Researcher: The target is a bacterial plasmid stabilization protein: MRRSTNTRLSIVSRYYTLSAKAQRDIHSIAKQSMANFGEMQTREYVTGLKEVLGGLAINPDKGKSFTNKSDQREYCYLRYMSHVVYYRQRERDIFIIRILHRRMLPERHL

The starting nanobody, numbered sequentially along its chain, is: QVQLQESGGGLVQAGGSLRLSCAASGNIFELDSFGWYRQAPGKEREFVAAIFWLDITNYADSVKGRFTISRDNAKNTVYLQMNSLKPEDTAVYYCASGFGKYWGQGTQVTVSS

Structure prediction before any mutation:
């Protein structure tokens, strides 16, 4: 597994940090899933999302990169089911910025 | 191996309140979600409330606004605060975790008219 942050020895990230907006995104996903599909499906979807975030922390290069035109910043992303996880790699962790439905335009919501 | 132990059940008048506790012990490091279920005599077990990772909560429609699930991770304990109790809430209440792999033995809640 490759890990790199700069020209010095990389600190291996084993953790992720959720932004306040990403936490609210997860709550909204769960609420909508409960309304549409019920408790069992919601539990499975949310548990799988947690596992994806944990796996992403172990292997942050798993996602793809893009430059957001509205702010000229680099972001990474990885799809999970109907949603896309948007994140940045930081020196000691990955920072989960948003978790948006795959049909949403990221530049409007990052 | 995980053990779940409920407590706090009892007899209460309609309109009253009870707080149930579920203490988890054993190899509990993997447990990140808990649920409360109930079973009245002659009926199938039904979902009441769940708490997931990040304290995401879900409730059955019949208890929304009256029941609140919460947890204290330092004590490995999950709570169900039951307010505005009705005779229809009478049941054995079970704590569960691990997608139903682990169940407590249940605690009786009886709500009198």
């Amino acid at each position: 597994m490759r890990r790199s942050t700069n020209t010095r020895l990389s600190i291996v990230s084993r953790y992720y940090t959720l932004s306040a907006k990403a936490q609210r995104d997860i709550h909204s996903i769960a609420k909508q899933s409960m309304a549409n599909f019920g408790e069992m499906q919601t539990r499975e979807y949310v548990t799988g999302l947690k596992e994806v975030l944990g796996g992403l922390a172990i292997n942050p290069d798993k996602g793809k990169s893009f430059t957001n035109k509205s702010d000229q910043r680099e972001y990474c992303y990885l799809r999970y089911m109907s949603h896309v996880v948007y994140y940045r790699q930081r020196e000691r962790d990955i920072f989960i910025i948003r978790i948006l439905h795959r049909r949403m335009l990221p530049e409007r919501h990052l | 191996q995980v053990q779940l132990q409920e407590s706090g059940g009892g007899l209460v008048q309609a309109g009253g309140s009870l707080r149930l506790s579920c203490a988890a012990s054993g190899n509990i490091f993997e447990l990140d979600s808990f649920g409360w279920y109930r079973q009245a005599p002659g009926k199938e077990r039904e979902f009441v409330a769940a708490i997931f990772w990040l304290d995401i909560t879900n409730y059955a429609d019949s208890v929304k606004g009256r029941f609140t699930i919460s947890r204290d991770n330092a004590k490995n304990t999950v709570y169900l605060q039951m307010n505005s109790l009705k005779p229809e809430d009478t049941a054995v209440y079970y704590c569960a975790s691990g997608f139903g792999k682990y169940w407590g033995q249940g605690t009786q809640v009886t709500v009198s008219s």

Modeller: All structures and substitution effects here are inferred from computation, not measured.

Researcher: What does F29A do in the binder's CDR1?

Modeller: It is predicted to be neutral. Neither side chain has a steady target contact, although binder W53 loses its contact with target L49. The starting design remains the current lead.

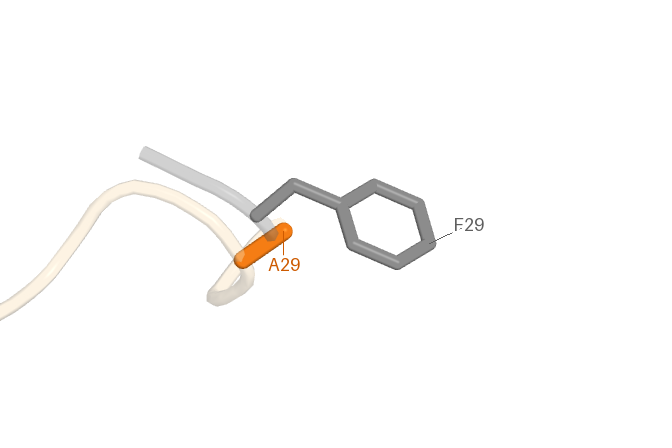
F29A, with no target residue close enough to draw; close-ups show old side chains in gray, new ones in orange and target residues in blue. The close-ups each come from a single predicted structure, whose polar contacts are dashed; the text goes by what most predictions agree on, which may be fewer bonds.

Researcher: What about I56Q/F99R, in CDR2 and CDR3?

Modeller: The pair is predicted to be strongly deleterious, leaving no reliable pose. I56 lies against target I26 and H27, and F99 against target R43 and T47. Losing hydrophobic contact or placing arginine near R43 could each be responsible.

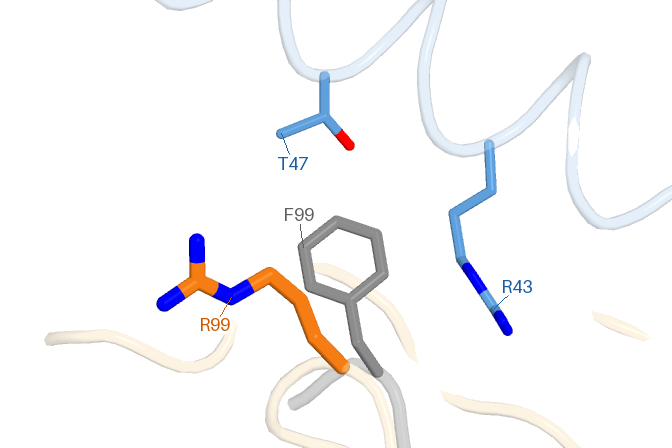
F99R laid onto the earlier pose, with target R43 and T47.

Researcher: And F99N alone?

Modeller: That is predicted to be beneficial, and becomes the current lead. The smaller, polar asparagine still meets target R43 but leaves T47, and binder Y37 loses its hydrogen bond to R43. These contacts do not explain the gain.

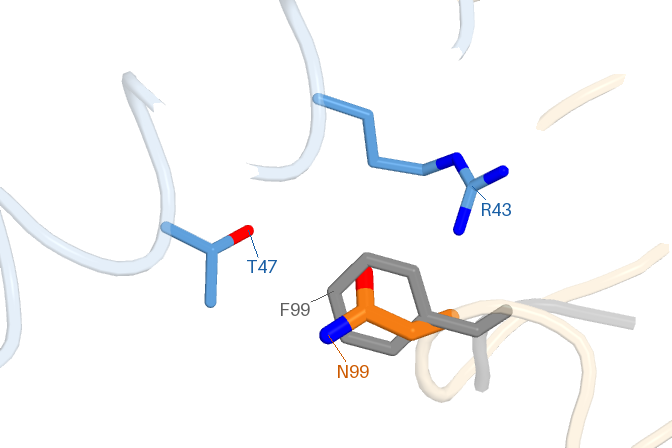
F99N with target R43 and T47.

Researcher: How does L54T/D55E/N99P fare?

Modeller: The prediction is strongly deleterious, with no dependable placement. In the lead, CDR2's L54 nestles against target L18 and I26, and its backbone hydrogen-bonds to H27. Binder D55 only grazes H27, while N99 meets target R43. Threonine offers less hydrophobic surface and proline constrains the backbone, but their effects cannot be separated.

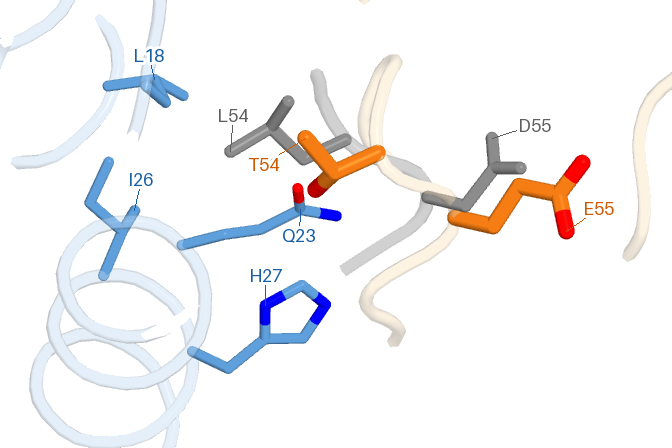
L54T/D55E laid onto the earlier pose, with target L18, Q23, I26 and H27.

Researcher: What happens with F52E in CDR2?

Modeller: It is predicted to be deleterious. Phenylalanine covers target T42, R43 and V46, whereas glutamate forms a salt bridge with target K50 in a different pose. The charge pair apparently cannot replace the nonpolar contact.

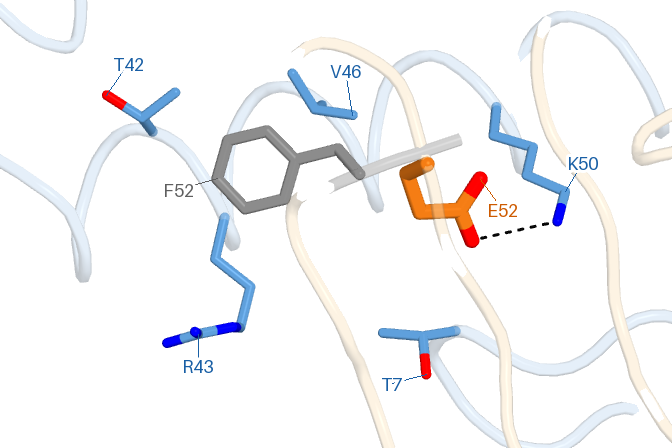
F52E with target T7, T42, R43, V46 and K50.

Researcher: What about N58F/N99Q?

Modeller: Together they are predicted to be beneficial, giving the new current lead. In CDR2, N58 touches only target M34, while phenylalanine also reaches A30, K31 and T42. Q99 keeps the contact with target R43 and hydrogen-bonds to T47, and binder S33 and Y37 gain hydrogen bonds to R43. Broader hydrophobic coverage or the polar contacts could account for it.

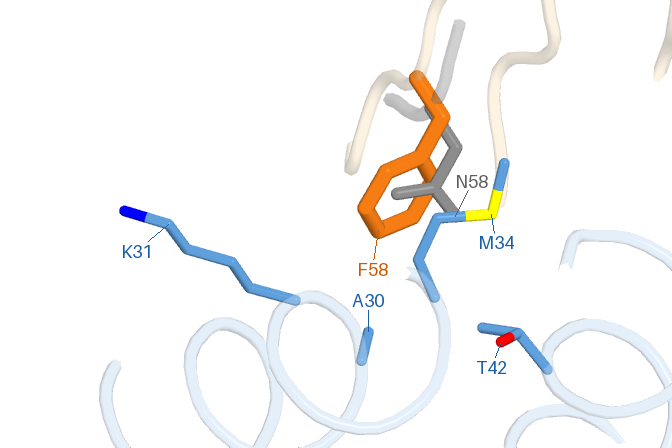
N58F with target A30, K31, M34 and T42.

Researcher: And F52K/I56R?

Modeller: This variant is predicted to be strongly deleterious, and its pose is unresolved. F52 normally rests on target T42, R43 and V46, and I56 on target I26, H27 and A30. Positive charges probably suit these partly nonpolar patches poorly, especially near R43.

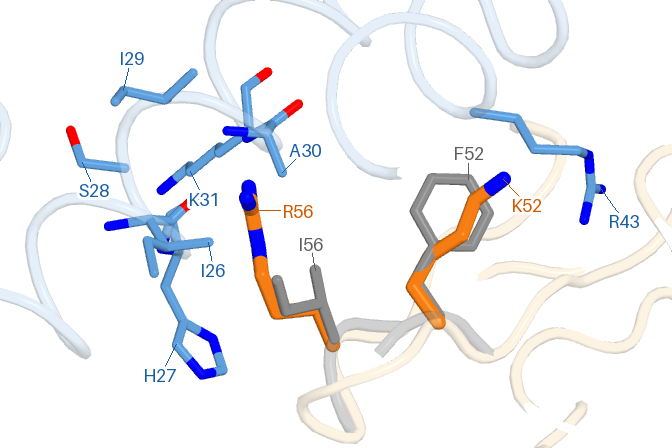
I56R/F52K laid onto the earlier pose, with target I26 through K31 and R43.

Researcher: What does F58N/G98N/Q99F do?

Modeller: Its predicted effect is deleterious. Position 58 retreats to target M34 alone, F99 keeps R43 but loses the hydrogen bond to T47, and CDR3 position 98 has no steady contact either way. Hydrogen bonds from binder S33 and Y37 to target R43, and from Y37 to E39, also vanish. Reduced coverage at 58 is one plausible cause.

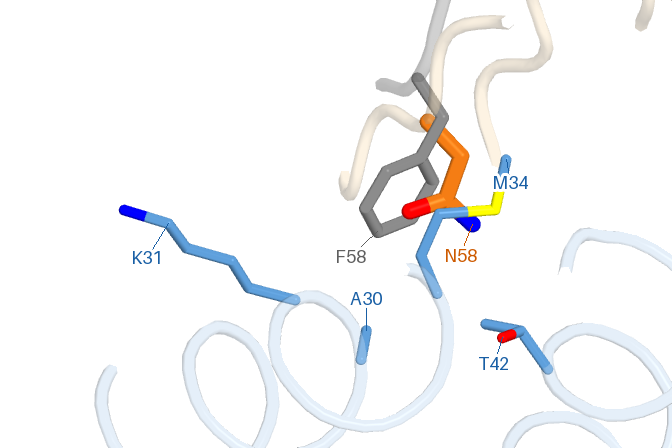
F58N with target A30, K31, M34 and T42.

Researcher: How about F52I/F58L/G100N?

Modeller: The combination is predicted to be beneficial and becomes the current lead. I52 retains only target V46, L58 retains M34 and T42, and CDR3 position 100 makes no steady contact before or after. Binder S33 and Y37 lose their hydrogen bonds to target R43, and Q99 leaves it too. Smaller hydrophobic side chains may fit more comfortably, but the contacts do not establish why this helps.

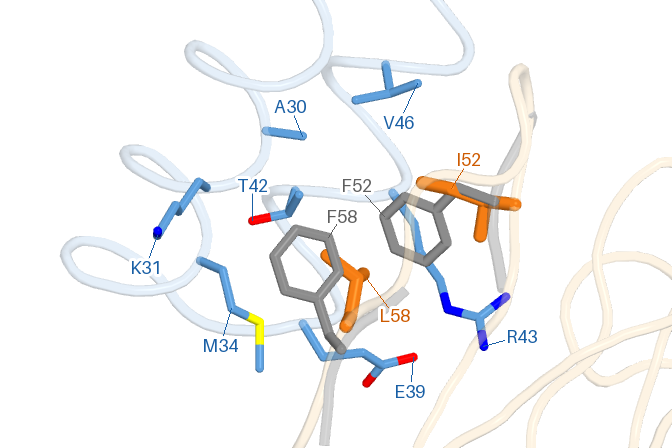
F58L/F52I with target A30, K31, M34, E39, T42, R43 and V46.

Researcher: What comes of D32G/F34A/I56L?

Modeller: It is predicted to be strongly deleterious. In CDR1, glycine removes D32's salt bridge with target K50, and alanine removes F34's glancing contact with R43. L56 keeps target H27 and A30 but misses I26. Binder Y37 regains its hydrogen bond to R43, evidently without compensating. Any of the substitutions could contribute.

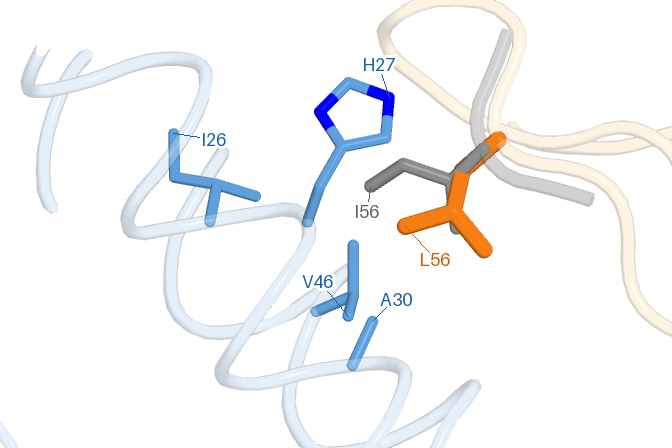
I56L with target I26, H27, A30 and V46.

Researcher: And Q99F by itself?

Modeller: The prediction is neutral, so the lead stands. Q99 has no steady contact here, while phenylalanine meets target R43 and T47, and binder S33 and Y37 hydrogen-bond to R43 again. Extra contacts around R43 need not improve a design.

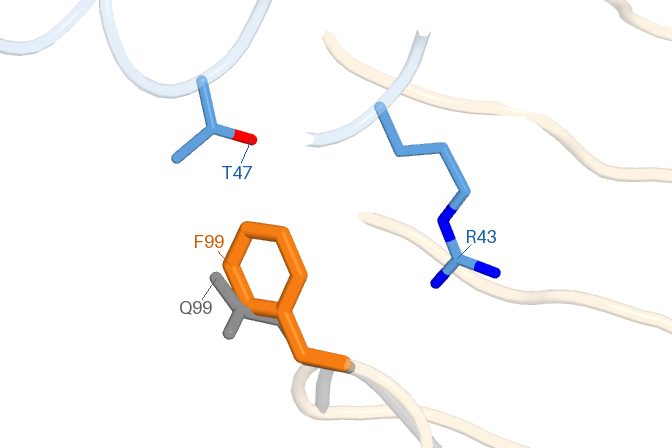
Q99F with target R43 and T47.

Researcher: What about D32W/W53Y/L58F?

Modeller: That set is predicted to be deleterious. W32 lies against target T47 and K50 but cannot form the salt bridge. In CDR2, W53 spans target I26, V46, K50 and L53; tyrosine gives up L53 and gains contact and a hydrogen bond with Y16. F58 adds target A30. Binder S33, Y37 and I52 gain interactions with R43, but L54 loses its backbone hydrogen bond to H27. The lost interactions may matter more than the new ones.

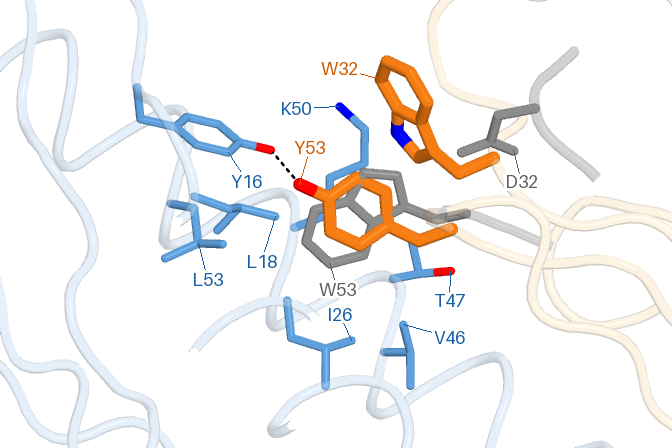
W53Y/D32W with target Y16, L18, I26, V46, T47, K50 and L53.

Researcher: What does S33T do in CDR1?

Modeller: It is predicted to be neutral and is not kept. Both small hydroxyl-bearing side chains merely brush target R43.

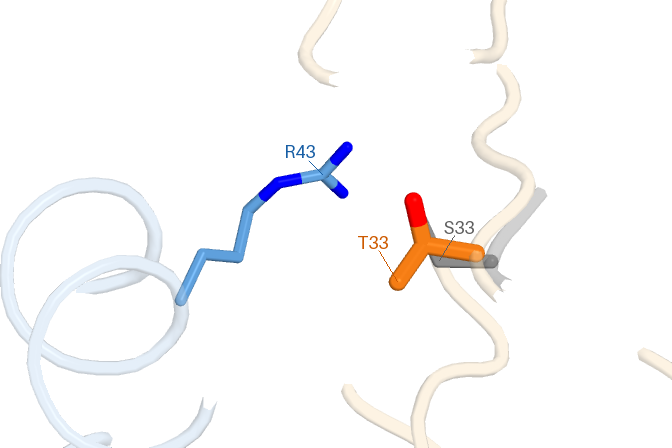
S33T with target R43.

Researcher: And I52Y?

Modeller: Tyrosine is predicted to be neutral, so isoleucine stays. It keeps target V46 and adds R43. Binder D32 also gains packing contact with target K50, while binder L58 and the T57 backbone engage K31. Either an aliphatic or an aromatic group seems able to cover V46.

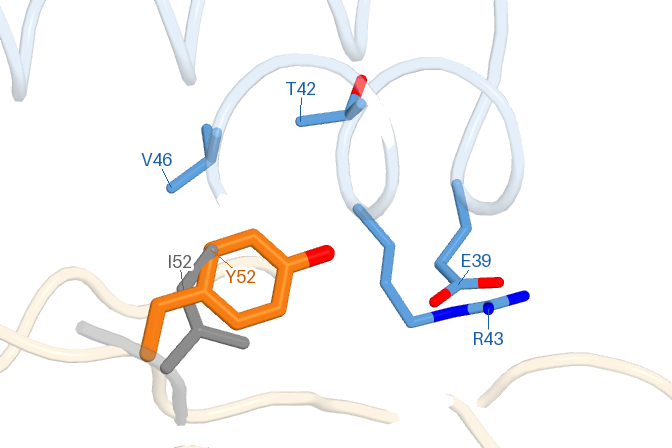
I52Y with target E39, T42, R43 and V46.

Researcher: How does S33G compare?

Modeller: The predicted effect is neutral, leaving the lead unchanged. Glycine loses the faint contact with target R43, suggesting that serine contributes little here.

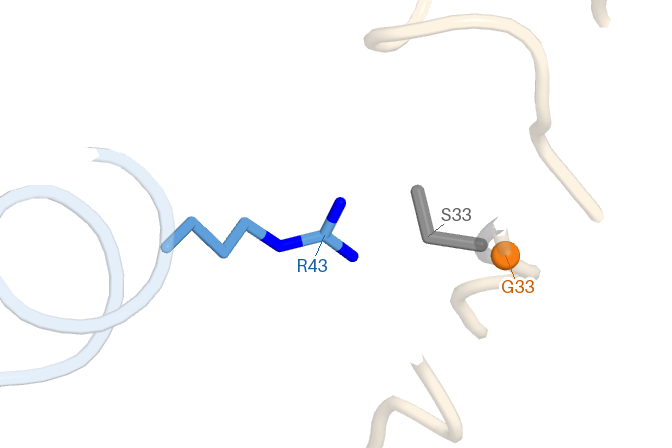
S33G with target R43.

Researcher: What happens with S33D/W53D?

Modeller: They are predicted to be strongly deleterious, with no trustworthy pose. S33 only skims target R43, but W53 covers target I26, V46, K50 and L53. Replacing that large ring with a small charged group is the likelier cause, though it is not isolated.

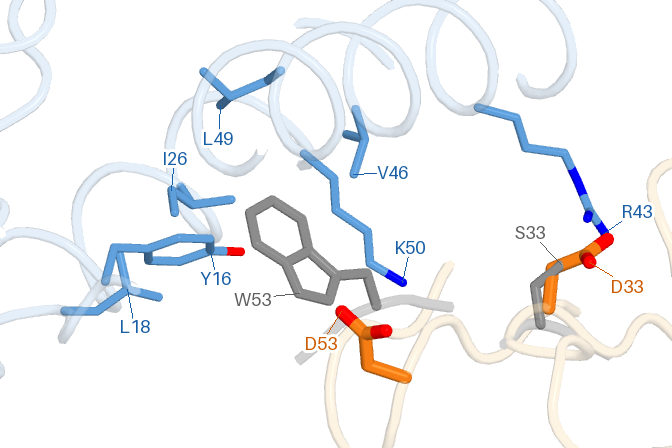
W53D/S33D laid onto the earlier pose, with target Y16, L18, I26, R43, V46, L49 and K50.

Researcher: What about N100D?

Modeller: It is predicted to be neutral and is not carried forward. Asparagine has no steady contact, whereas aspartate forms a salt bridge with target R43. Binder Y37 switches its hydrogen bond from target E39 to R43, so gains and losses may cancel.

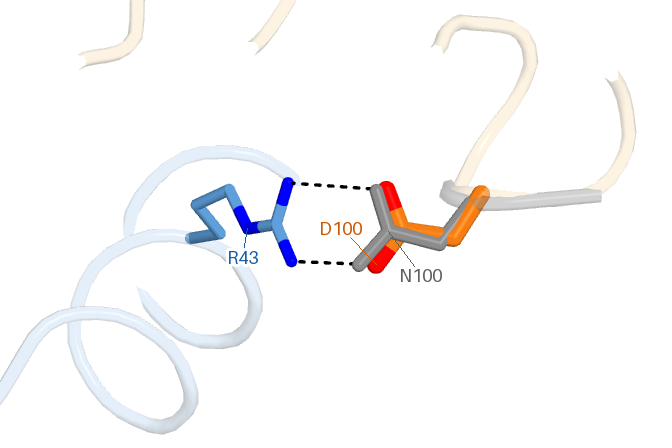
N100D with target R43.

Researcher: And S33D/W53S/I56F?

Modeller: This variant is predicted to be strongly deleterious and has no reliable placement. Serine removes W53's broad hydrophobic surface, phenylalanine may crowd I56's site on target I26, H27 and A30, and aspartate adds charge near R43. S33D is shared with the W53D variant, so it cannot be ruled out.

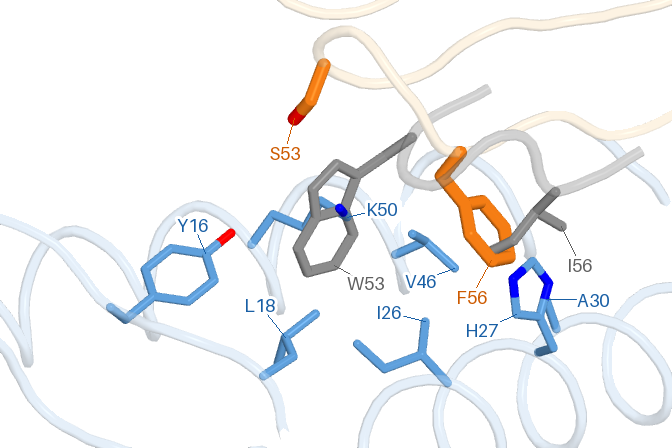
I56F/W53S with target Y16, L18, I26, H27, A30, V46 and K50.

Researcher: Which design is best overall?

Modeller: The current lead, which carries F52I/N58L/F99Q/G100N relative to the start. It is predicted to be far better, with a confidently modelled interface.

Its sequence is: QVQLQESGGGLVQAGGSLRLSCAASGNIFELDSFGWYRQAPGKEREFVAAIIWLDITLYADSVKGRFTISRDNAKNTVYLQMNSLKPEDTAVYYCASGQNKYWGQGTQVTVSS

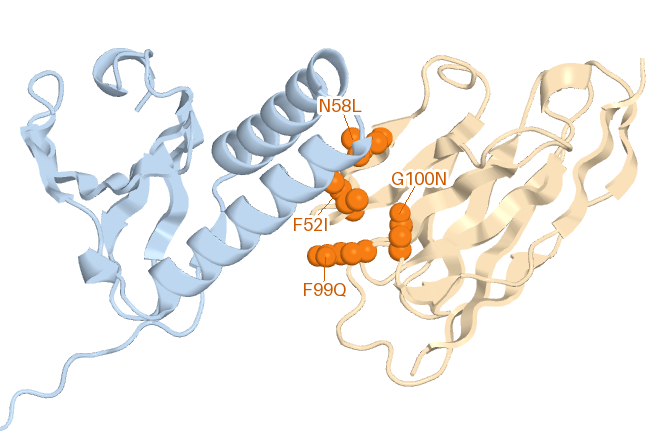
The final complex, with the target in pale blue, the binder in pale orange and side chains that differ from the start as orange spheres.

Researcher: What does this target want from a binder?

Modeller: The predictions favor a hydrophobic CDR2 against the target's helices. That means a large aromatic, W53, over target I26, V46, K50 and L53, with L54 on target L18 and I26 and its backbone bonded to H27. I56 covers target I26, H27 and A30. Position 52 accepts an aliphatic or aromatic side chain against target V46, and 58 suits leucine or phenylalanine against M34 and T42.

Around that core, the favored design pairs acidic D32 with target K50. Framework Y37 hydrogen-bonds to target E39, and framework F47 rests on M34 and E39. Binder positions 29, 33, 99 and 100 tolerate some variation, and added contacts with target R43 bring no consistent benefit.

The predictions argue against glutamate at 52. They also discourage lysine there, polar or charged residues at 56, and replacing D32, W53 or L54, although that evidence comes only from combined substitutions.